# Side-chain swaps in a minibinder against an Agrobacterium DUF1254 protein

The site on this DUF1254 domain-containing protein from Agrobacterium posed a mixed chemical problem. Its oily side chains lay beside charged residues and exposed backbone, so a binder had to cover nonpolar surface without stranding polar groups. All structures here were modelled, and their effects on binding were computed rather than measured.

Target sequence: MSKLIFGNATIAAKRAGPITYLTATGSVKEDGETYDFFQLPFFIFPPQWAFLVKGPGTSDRKAGDSFSYTELIPYPADVDRISVQTETGTEIIAIEDMPFNVVPYADGEEGAVGQFSVFNRLGTAEYLIAKDDAILPGVYRKVFGPASYADCEAYVAEHAGK

Starting minibinder, 86 residues: MFEIVESLSNEAINKFYALLKYKGKPVSAKFRKKLSPTIYSVSLVFFVNGELYEFKPVIKIVSDNTAEIADADTEDYEEFKELLKQ

Co-folded model of the target and the binder:
């Protein structure tokens, strides 16, 4: 069983369609660091989150390098702010709504090689990339895929209107 | 035995989190891997004396509001139980 350490990072929070995600950016302190986002164990609503650095890790990260770490999270869709604890304390971060954005590929997600598809929100020029087996609201229609995440990004770049 | 106080899931990204209660104390659960319809490899995170700890058991969802340890490293499980009895 291991102790967890709050990481030092700048945190951003964004929402694309039904998907909320957190991105941590900063500098690697020790070789091999791995990162995590976690819901803090408190009996409160909305849930509070933390950015964590795990002990000696298996990553190829090197001390002194920049890092970016993104994780997709299940978060209440009608809450516009998220509390994230880091090494320096707790920040309340406004969630940026991104109706025309491609959801970024998340670090630490299984299925980097997995099958993805592009979904169009009916009646709009909005697109969402999600796993091919995703269950989405009925306003979304599959328009491309299954394919790699990179191929789905290329499709969106070619077809997304402004 | 854990009481499931709250759960959050998003099938579009295959994410499942729960807030559990164990001996009156909050324990956050991140569901890492689905092993069967009711059995998961999880990370449990909890505070002890202001410090945050991670325990990685296998958990079975027993009902809509309860869960239990299905498998764990014996030494880690004994430590988990001892730390949360305080």
């Amino acid at each position: 069983m291991s102790k967890l350490i709050f990481g030092n990072a700048t945190i951003a929070a964004k929402r694309a369609g039904p998907i909320t995600y957190l991105t941590a950016t900063g500098s690697v302190k020790e070789d091999g660091e791995t990162y995590d986002f976690f819901q803090l164990p408190f009996f409160i609503f909305p849930p509070q989150w933390a950015f964590l650095v795990k002990g000696p890790g298996t990553s190829d990260r090197k001390a002194g390098d920049s890092f970016s770490y993104t994780e997709l999270i299940p978060y209440p869709a009608d809450v516009d702010r998220i509390s994230v604890q880091t090494e320096t304390g707790t920040e309340i971060i406004a969630i940026e709504d991104m109706p025309f954005n491609v959801v970024p590929y998340a670090d630490g997600e299984e299925g980097a090689v997995g099958q993805f598809s592009v979904f169009n929100r009916l009646g709009t020029a909005e697109y969402l990339i999600a796993k091919d087996d995703a269950i989405l609201p009925g306003v979304y229609r599959k328009v491309f895929g299954p394919a790699s995440y990179a191929d789905c990004e290329a499709y969106v770049a070619e077809h997304a209107g402004k | 035995m854990f009481e499931i106080v709250e759960s959050l899931s998003n099938e579009a990204i295959n994410k499942f989190y729960a807030l559990l209660k164990y001996k009156g104390k909050p324990v956050s659960a991140k569901f890492r891997k689905k092993l069967s319809p009711t059995i998961y490899s999880v990370s449990l995170v909890f505070f002890v004396n202001g410090e945050l700890y991670e325990f990685k058991p296998v958990i079975k969802i027993v009902s809509d509001n309860t869960a239990e340890i299905a498998d764990a490293d014996t030494e880690d499980y004994e430590e988990f139980k001892e730390l949360l009895k305080q």

Each step applied a pair of swaps to the incumbent, the best binder so far. Swaps always refer to the binder.

Step 1. K15N with L19P diminished predicted affinity relative to the starting design. In helix 1, Lys15 had formed salt bridges with target Glu71 and Glu109, whereas the shorter, neutral asparagine only grazed target Pro137. In strand 2, Leu19 had covered target Pro41, Phe42 and Phe43, and proline held none of them. Proline also lacks the amide hydrogen used in strand pairing, so either swap could have caused the accompanying shift in pose.

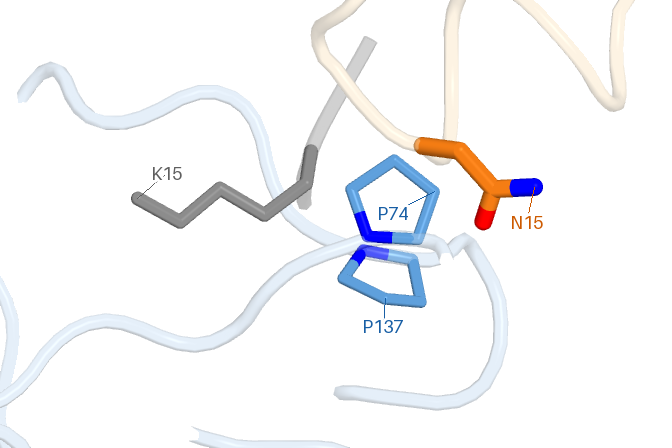
K15N near target Pro74 and Pro137, with the old binder laid onto the new pose, the old side chain gray, the new one orange and target residues blue. Dashes in these pictures mark polar contacts in a single prediction; the text follows the consensus of the predictions, so the two can differ.

Step 2. L19N with Y53H made for a worse binder in the model. Asn19 hydrogen-bonded to target Gln39 and kept Phe43, but left Pro41 and Phe42. In strand 5, His53 barely reached target Lys3, against which the tyrosine had rested. The new hydrogen bond apparently did not repay the lost packing.

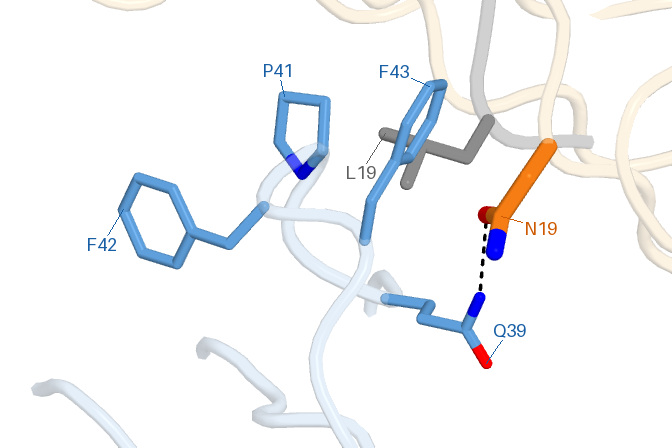
L19N with target Gln39, Pro41, Phe42 and Phe43.

Step 3. Introducing Y17Q and P26I lowered predicted affinity sharply. Tyr17, in strand 2, had packed against target Gln39, Trp49 and Pro74 while hydrogen-bonding to Glu71. Pro26, in strand 3, had sat on target Pro41, Phe42 and Phe43. Both swaps removed a ring from the interface, but the variant could not be placed reliably, so its contacts were unknown.

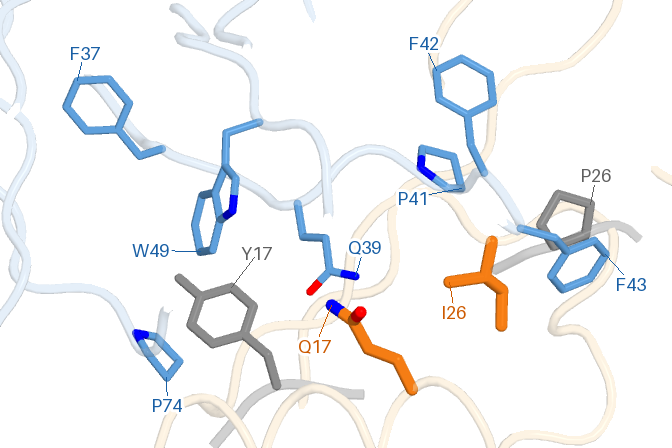
Y17Q and P26I laid onto the earlier design's pose, with target residues including Gln39, Phe43, Trp49 and Pro74.

Step 4. The computed outcome of V5I with G24W was negative for binding. Both positions lay in loops near target Phe43, which Val5 packed against and Gly24 brushed. The binder moved, leaving Ile5 on target Lys142 and Trp24 without a stable partner, and contacts with target Leu72 and Pro74 were lost. Extra bulk, or the loss of glycine's flexibility, may have disfavored the original fit.

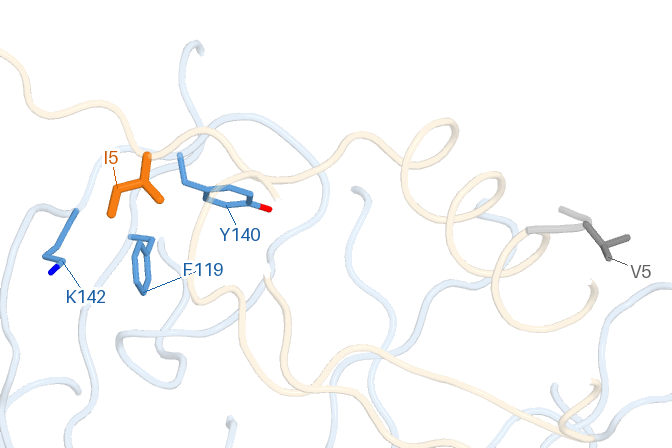
V5I near target Phe119, Tyr140 and Lys142, with the old binder laid onto the new pose.

Step 5. The P26Y, D76W variant was predicted to perform on par with the incumbent and was set aside. Tyr26 still covered target Pro41 and Phe43, though not Phe42. In helix 2, Trp76 kept the packing on target Met1 but lost the aspartate's hydrogen bond to its backbone. Neither original side chain therefore looked indispensable.

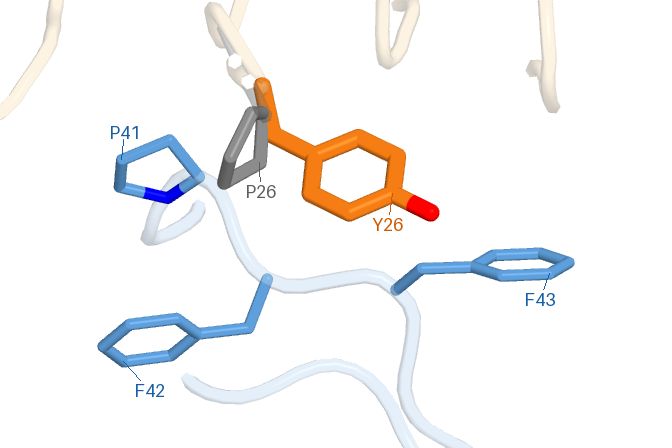
P26Y with target Pro41, Phe42 and Phe43.

Step 6. With F47I and E79D, predicted affinity fell far below the incumbent's. Phe47, in strand 4, had nestled among target Phe6, Leu40, Pro41 and Phe42. Isoleucine made no lasting contact, and the pose changed. Asp79, in helix 2, stayed on target Met1 and added a hydrogen bond to its backbone, making the missing aromatic ring the likelier cause.

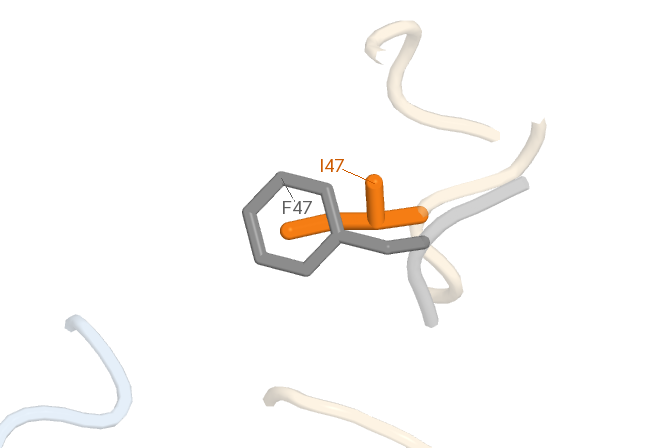
F47I, with the old binder laid onto the new pose and no target residue close enough to draw.

Step 7. L8T with N10I made for a better predicted binder and became the incumbent. In helix 1, Asn10 had hydrogen-bonded to the backbone of target Pro18 and touched Pro74. Isoleucine instead packed against target Ile19, Leu72 and Ile73, a plausible match of aliphatic surfaces. The smaller Thr8, in a loop, kept target Pro74 but released Pro47. Binder Tyr17 also gained a hydrogen bond to the backbone of target Leu72. The two swaps' contributions could not be separated.

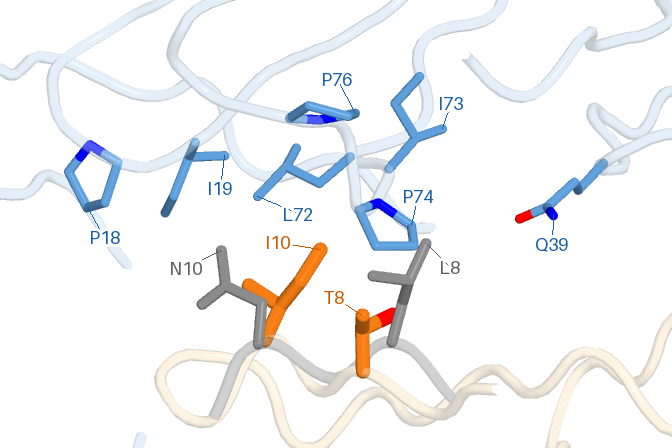
N10I and L8T with target residues including Pro18, Ile19, Leu72, Ile73 and Pro74.

Step 8. Introducing E6Y and F47M greatly lowered the expected affinity. Loop residue Glu6 had no regular partner, and the tyrosine only skimmed target Ile135. Met47 lost the phenylalanine's hold on target Leu40, Pro41 and Phe42, and the binder shifted. As in step 6, a nonpolar side chain without a flat ring seemed a poor substitute.

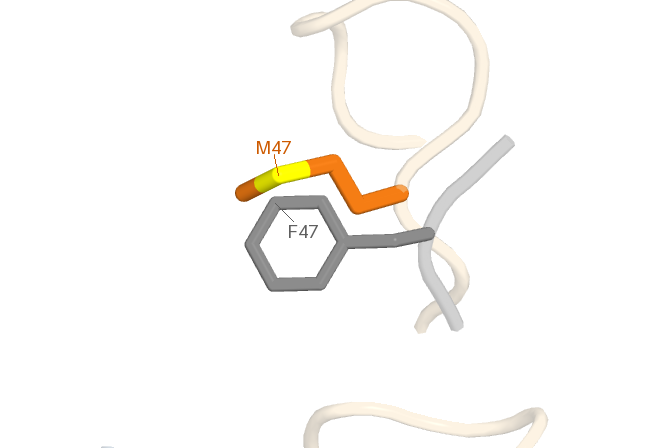
F47M, with the old binder laid onto the new pose and no target residue within drawing range.

Step 9. The computed outcome of L19G with L83V was strongly negative for binding. Leu19 had been resting on target Phe43, which glycine scarcely reached, while Val83 in helix 2 preserved the leucine's contact with target Met1. Glycine offers no side chain and tends to destabilize strands. Together with the proline and asparagine variants, this suggested that position 19 needed nonpolar bulk suited to a strand.

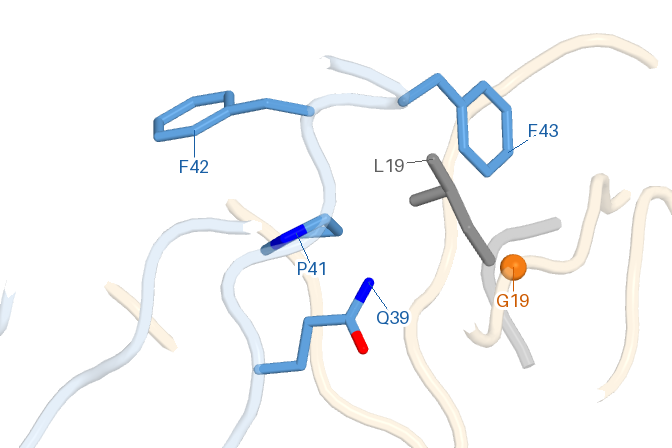
L19G with target Gln39, Pro41, Phe42 and Phe43.

Step 10. The I13V, L83M variant performed about as well as the incumbent in the model and was not kept. Val13, in helix 1, still met target Leu72, and Met83 still met target Met1. These contacts appeared to tolerate modest changes in nonpolar shape.

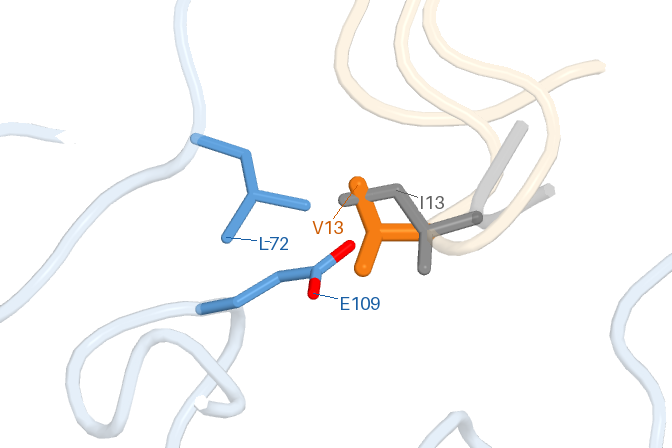
I13V with target Leu72 and Glu109.

Step 11. L20W with V45W retained predicted affinity, and the incumbent stayed. In strand 2, Trp20 was as marginal to target Phe43 as the leucine had been. In strand 4, Trp45 kept target Phe38 but lost Leu4, while binder Ser28 and Lys30 came off Phe38. The large ring seemed to displace existing packing rather than add to it.

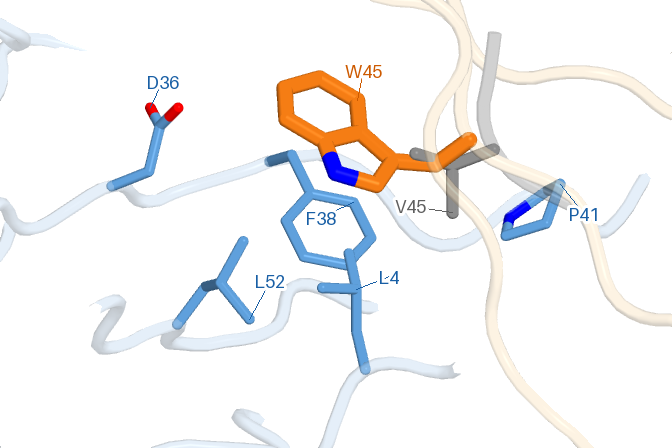
V45W with target Leu4, Asp36, Phe38, Pro41 and Leu52.

Step 12. F16R with K21R made for a better binder by prediction and became the new incumbent. Loop position 16 had no persistent target contact before or after, and Arg21 in strand 2 lay against target Phe43 as the lysine had. Elsewhere, binder Val5 regained target Phe43, Lys15 regained target Pro74, and Tyr17 hydrogen-bonded to the backbone of target Phe37, although Ile10 left target Leu72 and Ile73. Arginine may suit an exposed position better than phenylalanine, but the swapped residues' contacts did not explain the gain.

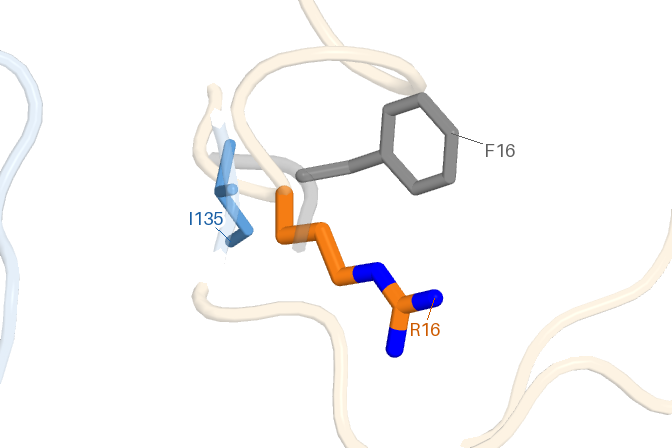
F16R with target Ile135.

Step 13. Introducing E6Y and A12Q kept predicted affinity level, so neither was adopted. Both positions had lacked stable contacts. Tyr6 now hydrogen-bonded to target Gln39, and Gln12 in helix 1 brushed target Pro137 and Tyr140. Binder Tyr17 lost its bond to target Phe37, perhaps offsetting these additions.

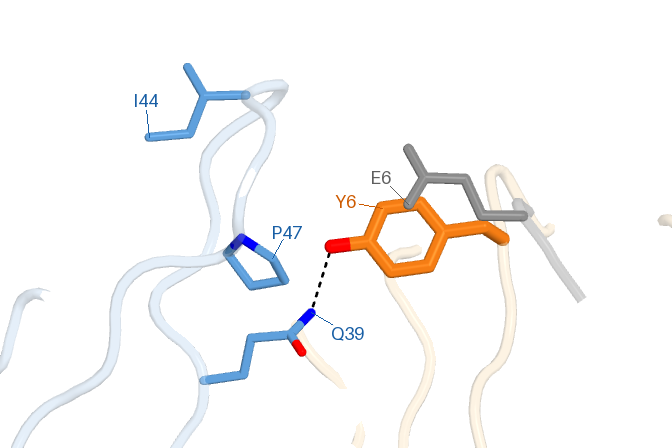
E6Y with target Gln39, Ile44 and Pro47.

Step 14. The computed outcome of M1G with E6Y was flat for binding, and the incumbent stood. The binder's first residue stayed clear of the target as either methionine or glycine. Tyr6 again bonded to target Gln39, and also packed against it. Its repeated tolerance pointed to F47M as the problem in step 8, although the incumbent had since changed.

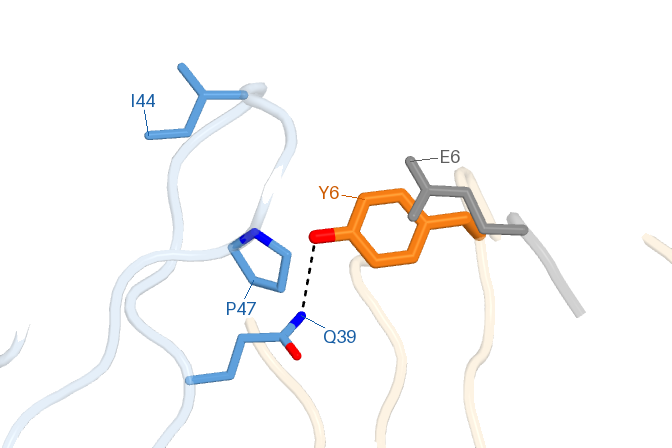
E6Y beside target Gln39, Ile44 and Pro47.

Step 15. The G24M, Y53Q variant was predicted to perform far worse than the incumbent. Met24 lost the glycine's light touch on target Phe43, and Gln53 packed on target Met1 instead of Lys3. The pose moved, as it had with tryptophan at position 24. That loop may need glycine, though losing the ring at position 53 could also have contributed.

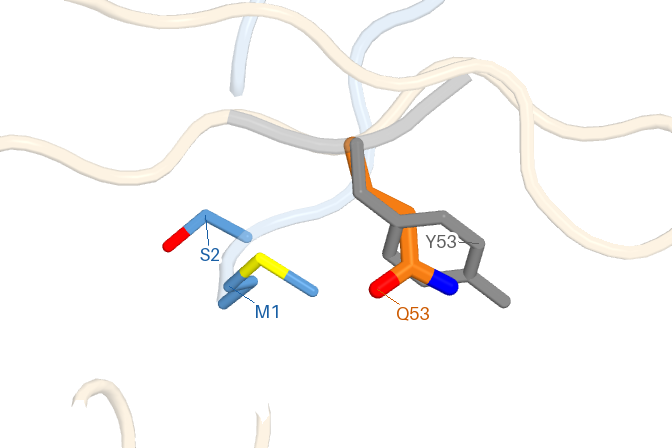
Y53Q near target Met1 and Ser2, with the old binder laid onto the new pose.

Step 16. A12Q with V42A left predicted affinity essentially unchanged and was not carried forward. Unlike the alanine, Gln12 reached target Ile19 and Leu136, while position 42 in strand 4 remained out of contact. Binder Lys15 lost target Pro74 and Ser28 lost target Phe38, so contacts again seemed merely redistributed.

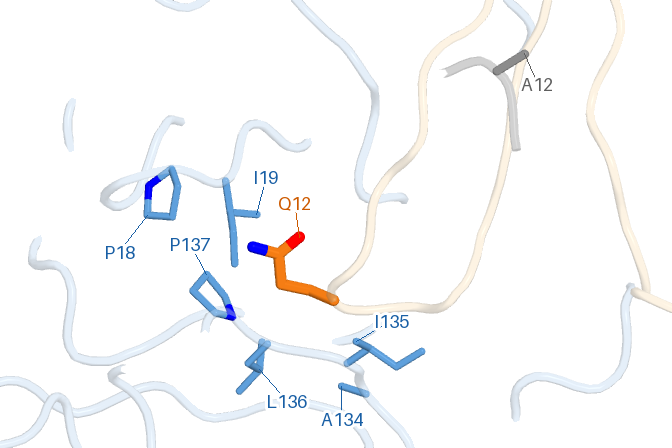
A12Q near target residues including Ile19, Leu136 and Pro137, with the old binder laid onto the new pose.

Step 17. L52T with Y53F made for a worse predicted binder. In strand 5, Thr52 kept the leucine's backbone hydrogen bond and packing with target Leu4, but no longer reached Phe6 or Pro41. Phe53 preserved the contact with target Lys3 and added Met1. The smaller, more polar threonine was thus the likelier cause, suggesting that backbone pairing alone was insufficient.

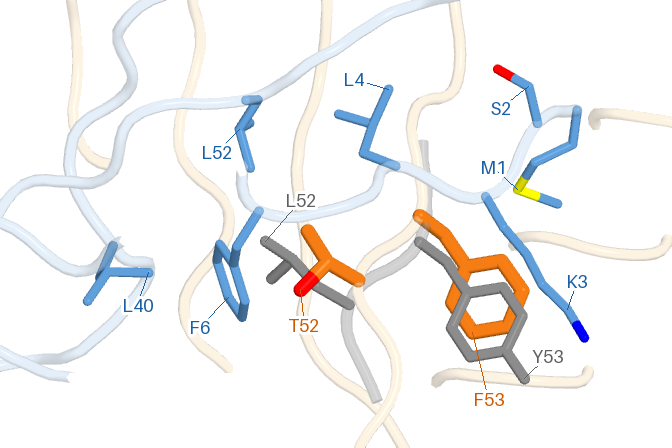
L52T and Y53F with target residues including Met1, Lys3, Leu4, Phe6 and Leu40.

The best design overall came from step 12. It carried L8T, N10I, F16R and K21R, had a confidently modelled interface, and was predicted to bind better than the start.

Final minibinder: MFEIVESTSIEAINKRYALLRYKGKPVSAKFRKKLSPTIYSVSLVFFVNGELYEFKPVIKIVSDNTAEIADADTEDYEEFKELLKQ

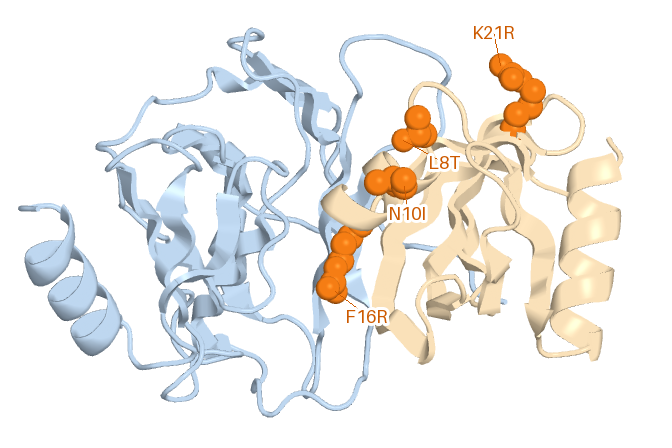
The whole final complex, with the target pale blue, the binder pale orange and side chains differing from the start as orange spheres.

For this target, the predictions favored close nonpolar packing alongside backbone pairing. Binder position 47 appeared to need an aromatic ring against target Leu40, Pro41 and Phe42, and position 52 a leucine-sized side chain reaching target Leu4, Phe6 and Pro41. Binder Leu19 and a ring at position 26 covered target Phe43, while Tyr17 lay on target Gln39, Trp49 and Pro74. Polar support came from binder Leu52 and Glu54 pairing with the backbone of target Leu4 and Ser2. Salt bridges, not probed by any swap, joined binder Lys30 to target Asp36 and Glu71, binder Arg32 to target Asp36, and binder Glu51 and Glu54 to target Lys3 and Lys54, respectively.

The predictions also favored Thr8 with Ile10 and Arg16 with Arg21, though only as pairs. They disfavored aliphatic replacements for Phe47, small or polar residues at positions 19 and 52, bulk at Gly24, and nonaromatic residues at positions 17 and 53. Because swaps always came in pairs, each preference remained an inference. New peripheral contacts at positions 6 and 12 brought no predicted benefit, so the models favored preserving the central packing over extending the interface there.